Scientist: The target is a DUF6841 domain-containing protein from Cyanophyceae: MPDQVEQVRKTIEEYNEAFAKLKPSILFPFYHYPSILITQETAVSINNKLKLWIVFTKIVGDLKKQNYGKSQTSPLNIKLLSDNLAVVSAVATRYTKDNQLLTSFGFTYTMRKVEDRWKIIVGTIHDVDAVSS

The starting minibinder is: NLDLLEEIESPELIYEAALQYFQEVKEGDISDEDKREVKKGLKELSEEARELFYKFIREFKEEDKEN

All structures here are predicted, and every verdict on binding is computed from them rather than measured.

The first step is Q20N with G41S. Binder Gln20 touches target Pro24, Trp53 and Thr57, while Gly41 grazes target Asn48 and Leu50. Does the variant at least equal the start?

Colleague: No, it is predicted to fall far short. Asn20 hydrogen-bonds to target Thr57 but loses Pro24, perhaps for lack of reach. Ser41 presses against target Asn48 and Leu50.

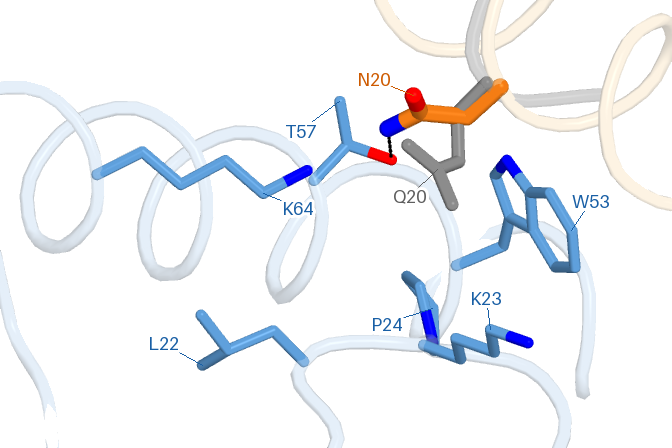
Q20N near target Pro24, Trp53 and Thr57, with the old side chain gray, the new orange and target residues blue. In every panel, a dashed line is a polar contact in that particular model; a bond that most other predictions lack is treated as absent in the text.

Scientist: Next, I8F with G41Q. Binder Ile8 rests against target Lys51 and Ile54. Stronger or weaker than the start?

Colleague: Weaker, in the prediction. Phe8 adds target Val44 and Val55, and Gln41 hydrogen-bonds to the target backbone, but binder Leu4, Ala17 and Gln20 lose contacts. The added bulk may unsettle the fit.

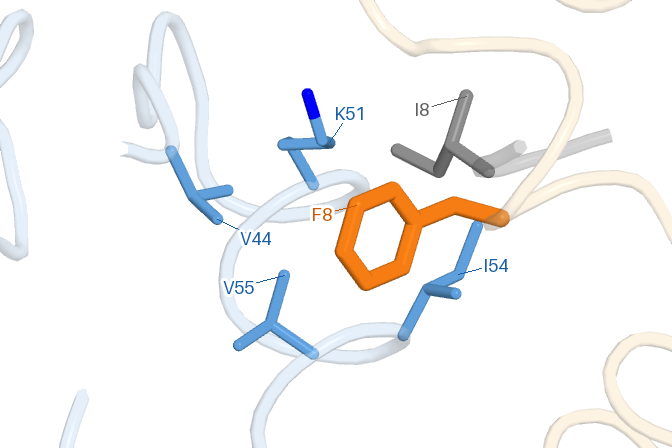
I8F beside target Val44, Lys51, Ile54 and Val55.

Scientist: Would G41I with L42F make a stronger or weaker candidate? Binder Leu42 touches target Leu50.

Colleague: Far weaker, the prediction suggests. No reliable bound arrangement emerges, so crowding near target Leu50 is only a guess.

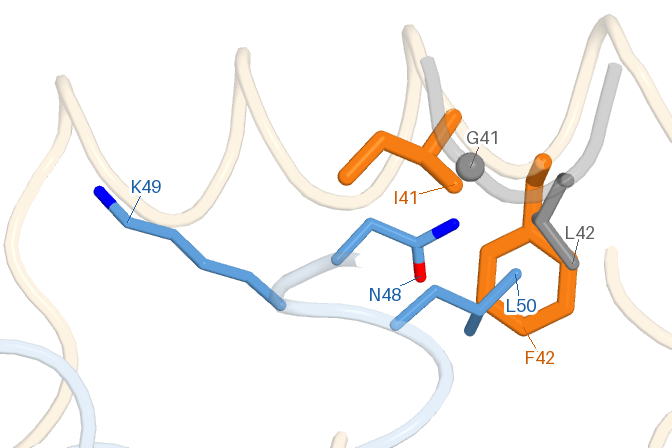
G41I and L42F with target Asn48, Lys49 and Leu50.

Scientist: How does Q20I with E44R compare with the start? Binder Glu44 hydrogen-bonds to target Asn48.

Colleague: Its predicted binding is much weaker. Again the placement is too uncertain for contacts to explain why.

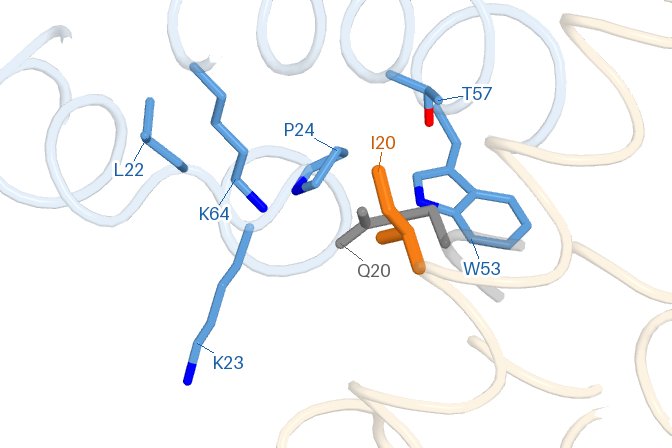
Q20I with target Pro24, Trp53 and Thr57.

Scientist: Does E7Y with D29L raise, lower or preserve affinity? Binder Glu7 has no lasting contact, and Asp29 forms a salt bridge with target Lys23.

Colleague: It raises predicted affinity, so both replacements carry forward. Tyr7 brushes target Lys58, and Leu29 lies against target Lys23, which now pairs with binder Glu27. Leucine may suit the lysine's hydrocarbon stem while Glu27 satisfies its charge, though either replacement could be responsible.

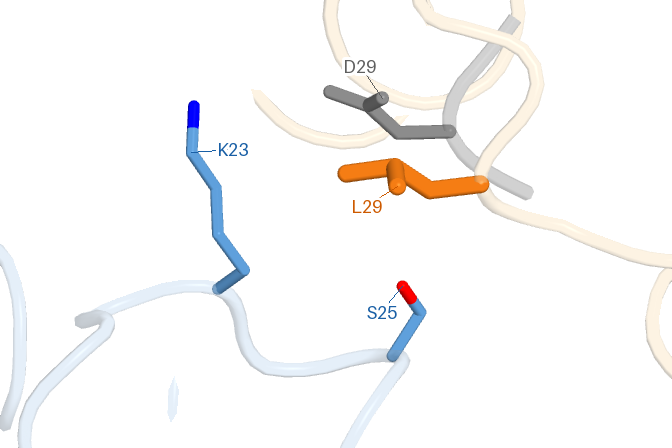
D29L beside target Lys23 and Ser25.

Scientist: Now I8L with F53W. Binder Ile8 touches target Ile54, and binder Phe53 has no steady partner. Does this at least match the best design so far?

Colleague: Yes, and it is predicted to surpass it, so both are kept. Leu8 reaches target Ile54 and Val55, while the binder's new Trp53 meets Leu50 and Trp53 of the target. Together they probably bury more nonpolar surface.

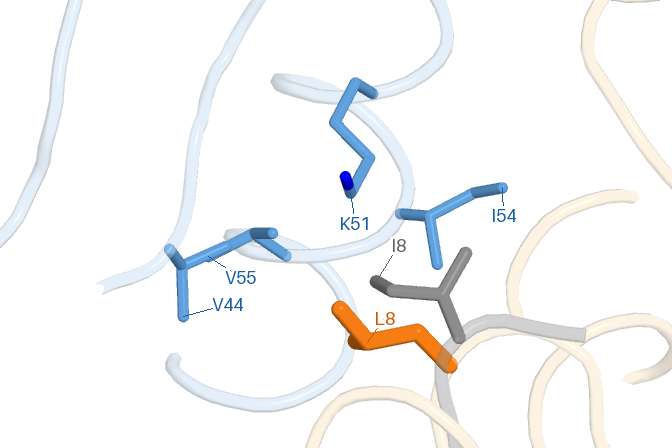
I8L beside target Ile54 and Val55.

Scientist: From that design, L8M with G41S changes that leucine and the glycine near target Asn48 and Leu50. Stronger or weaker?

Colleague: Weaker, as modelled. Met8 trades target Ile54 for Val44 and Lys51. Ser41 makes closer contact, but binder Val38 loses target Phe28, so serine may nudge their shared helix.

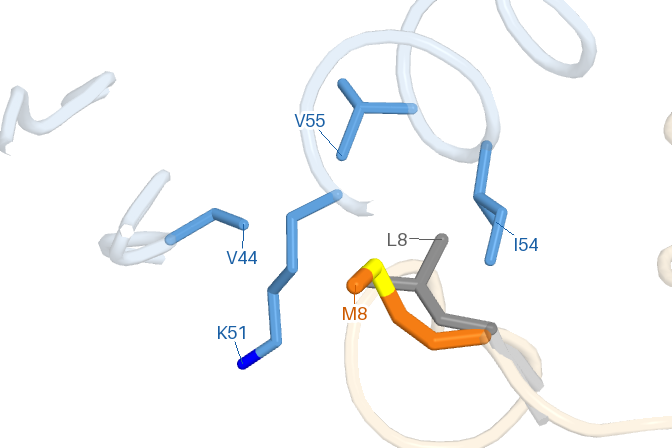
L8M among target Val44, Lys51, Ile54 and Val55.

Scientist: What sort of candidate is L29H with G41L, replacing the leucine on target Lys23 and that same glycine?

Colleague: A much weaker one, by prediction. His29 keeps target Lys23 and Leu41 meets target Asn48 and Leu50, but binder Val38 loses target Phe28, Lys49 and Leu50. A side chain at 41 may act as a wedge.

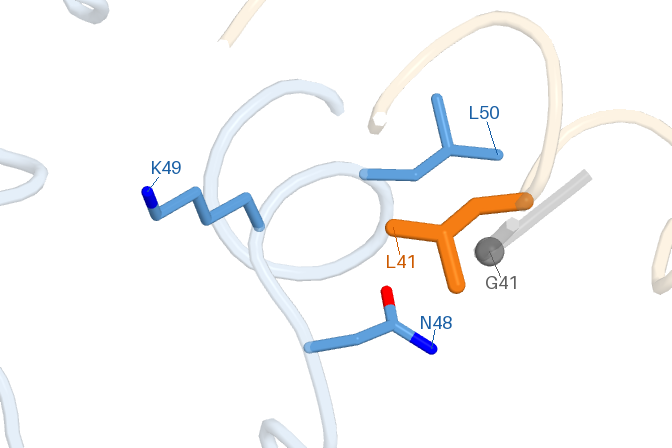
G41L beside target Asn48, Lys49 and Leu50.

Scientist: How does Q20R with I30V bind? Binder Gln20 touches target Pro24 and Trp53, and Ile30 touches target Ser25 and Trp53.

Colleague: About like the best design so far, as computed, so neither is kept. Arg20 adds target Val60 and a hydrogen bond to the target's Leu22 backbone, but approaches its positive Lys64. Val30 only skims target Ser25. Gains and losses may cancel.

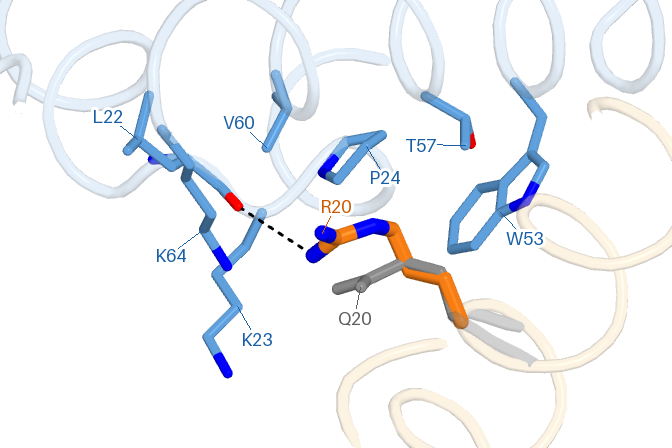
Q20R among target Leu22, Pro24, Trp53, Val60 and Lys64.

Scientist: How would you categorise I14M with E24N? Binder Ile14 grazes target Ile54. Glu24 touches target Lys23 and Trp53 and hydrogen-bonds to Ser25.

Colleague: Roughly neutral for predicted affinity, and not kept. Asn24 retains only target Trp53, while Met14 settles against target Ile54, possibly compensating.

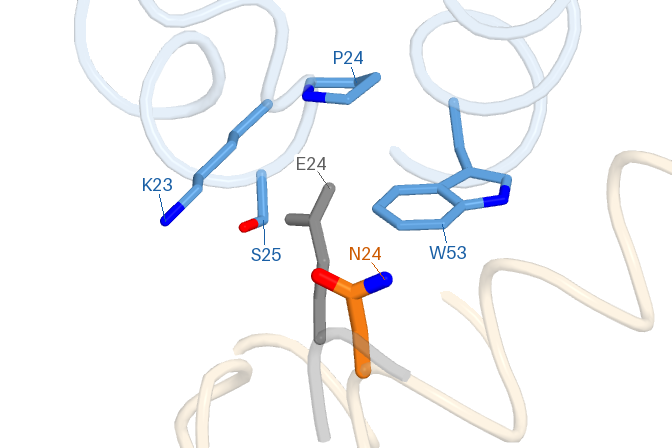
E24N near target Lys23, Ser25 and Trp53.

Scientist: E24L with L29K changes that glutamate and the leucine on target Lys23. Does it hold level with the best design so far?

Colleague: No, the prediction puts it far below. Leu24 keeps only target Trp53, Lys29 has no stable contact, and binder Ala17 loses its contacts. Repulsion between Lys29 and target Lys23 may contribute.

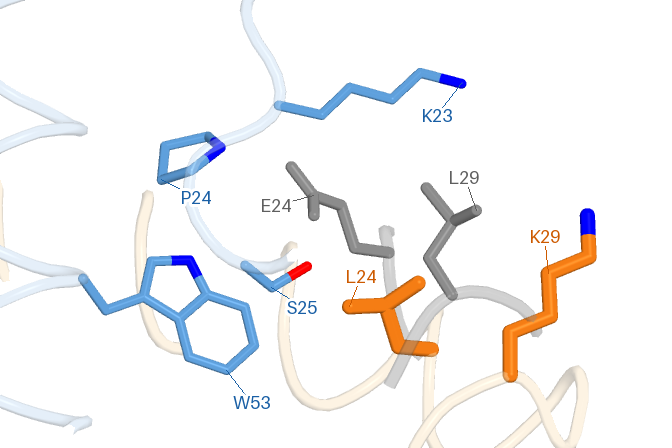
E24L and L29K with target Lys23, Ser25 and Trp53.

Scientist: Take E16N with A17L. Binder Glu16 grazes target Thr57. Ala17 touches target Ile54 and Thr57, and its backbone hydrogen-bonds to target Trp53. Stronger or weaker?

Colleague: Weaker, as predicted here. Asn16 makes no steady contact. Leu17 keeps alanine's partners, but binder Leu8 loses target Val55, and Leu13 loses target Ile54 and Lys58. The larger residue may prop them away.

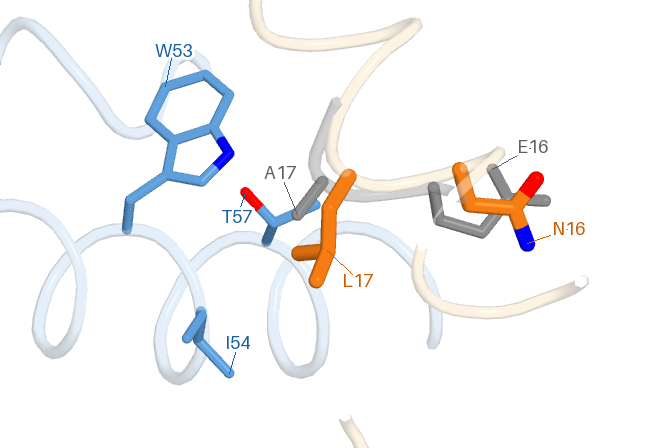
A17L and E16N with target Trp53, Ile54 and Thr57.

Scientist: Is A17L with D34T a stronger or weaker candidate? Binder Asp34 touches target Phe28 and forms a salt bridge with Lys49.

Colleague: It is expected to be far weaker. Thr34 loses the bridge, Leu17 loses the backbone hydrogen bond, and the binder shifts. Crowding and lost charge pairing may compound each other.

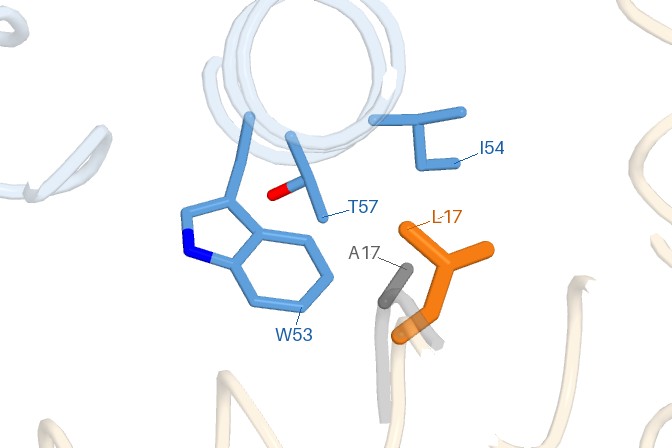
A17L beside target Trp53, Ile54 and Thr57.

Scientist: How does Q20F with W53F compare? Both old residues touch target Trp53, and binder Trp53 also meets target Leu50.

Colleague: Modelled binding is much weaker. Phe20 exchanges target Pro24 for Thr57 and Val60, while Phe53 has no lasting contact, probably because its smaller ring cannot reach.

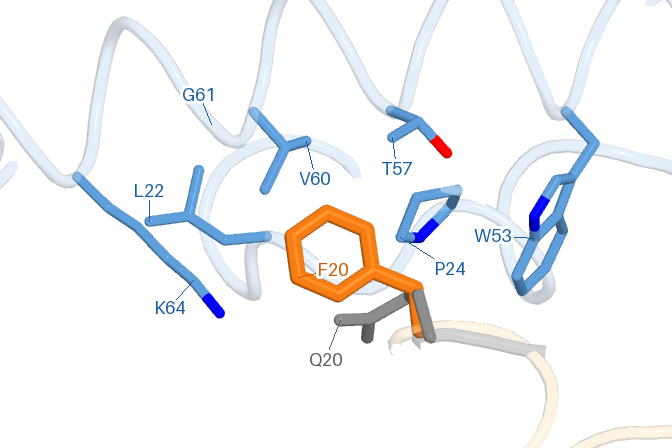
Q20F among target Pro24, Trp53, Thr57 and Val60.

Scientist: What does A17M with L45M do to affinity? Binder Ala17 sits against target Ile54 and Thr57, and Leu45 against target Leu50.

Colleague: It sharply reduces predicted affinity. Both methionines keep the old partners, yet binder Leu8 and Leu13 lose contacts, again suggesting too little room at 17.

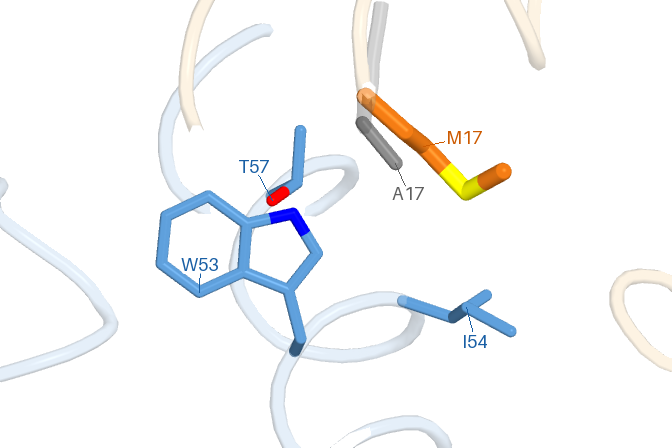
A17M beside target Trp53, Ile54 and Thr57.

Scientist: Does I14A with Y21A measure up to the best design so far? Binder Ile14 skims target Ile54, and Tyr21 lies against target Trp53.

Colleague: No, it is predicted to fall far short. Ala14 loses touch. Ala21 still meets target Trp53, but that residue loses its hydrogen bond to binder Ala17 and contact with Gln20. The tyrosine ring may help hold it in place.

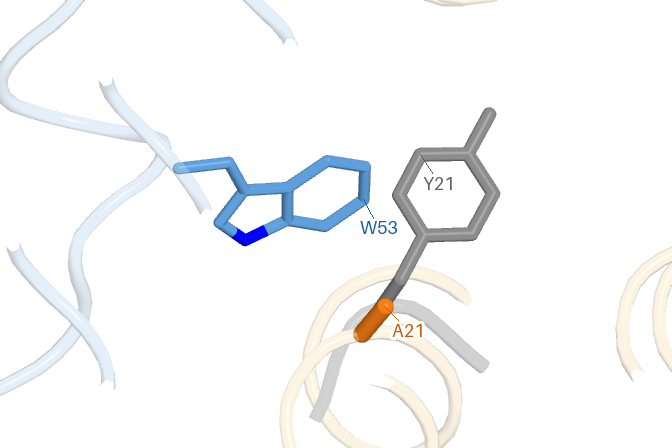
Y21A beside target Trp53.

Scientist: Is Y7F with L29D stronger or weaker? Binder Tyr7 now rests on target Lys58, and Leu29 on target Lys23.

Colleague: Weaker, in the prediction. Phe7 has no steady contact. Asp29 regains its salt bridge to target Lys23, but binder Glu27 loses its own, so the acids may compete.

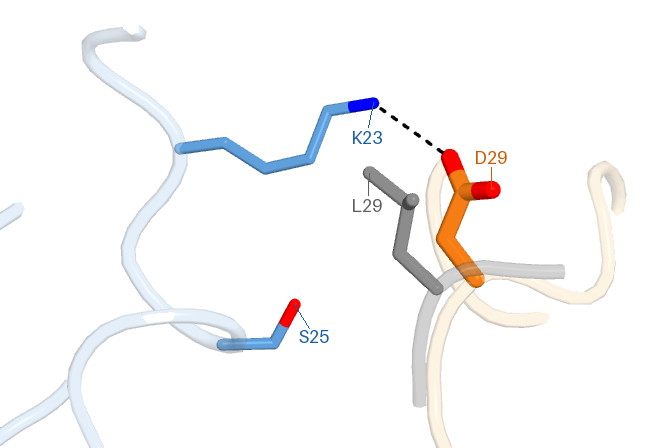
L29D near target Lys23 and Ser25.

Scientist: Which design is best overall?

Colleague: The one carrying E7Y, I8L, D29L and F53W, predicted to bind far better than the start: NLDLLEYLESPELIYEAALQYFQEVKEGLISDEDKREVKKGLKELSEEARELWYKFIREFKEEDKEN

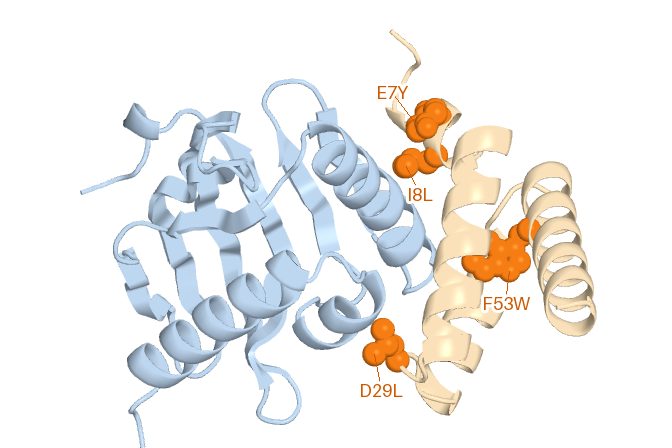
The final complex, target pale blue and binder pale orange, with side chains that differ from the start as orange spheres.

Scientist: What does this target want from a binder?

Colleague: The predictions favor nonpolar cover over target Leu50, Trp53, Ile54 and Val55, supplied by binder Leu8, Leu13, Tyr21, Ile30, Val38, Leu42, Leu45 and Trp53. Around that patch, they favor Tyr7 against target Lys58, Leu29 and acidic Glu27 at target Lys23, and acidic Asp34 at target Lys49. Binder position 20 seems to suit a long polar side chain, and 24 a polar one.

They also favor keeping binder Ala17 and Gly41 small, since every variant enlarging either fares worse. Replacements come in pairs, so individual roles remain inferences, but the predictions argue against charge at 29, smaller residues at 21 or 53, and bulk that gains local contact at its neighbours' expense.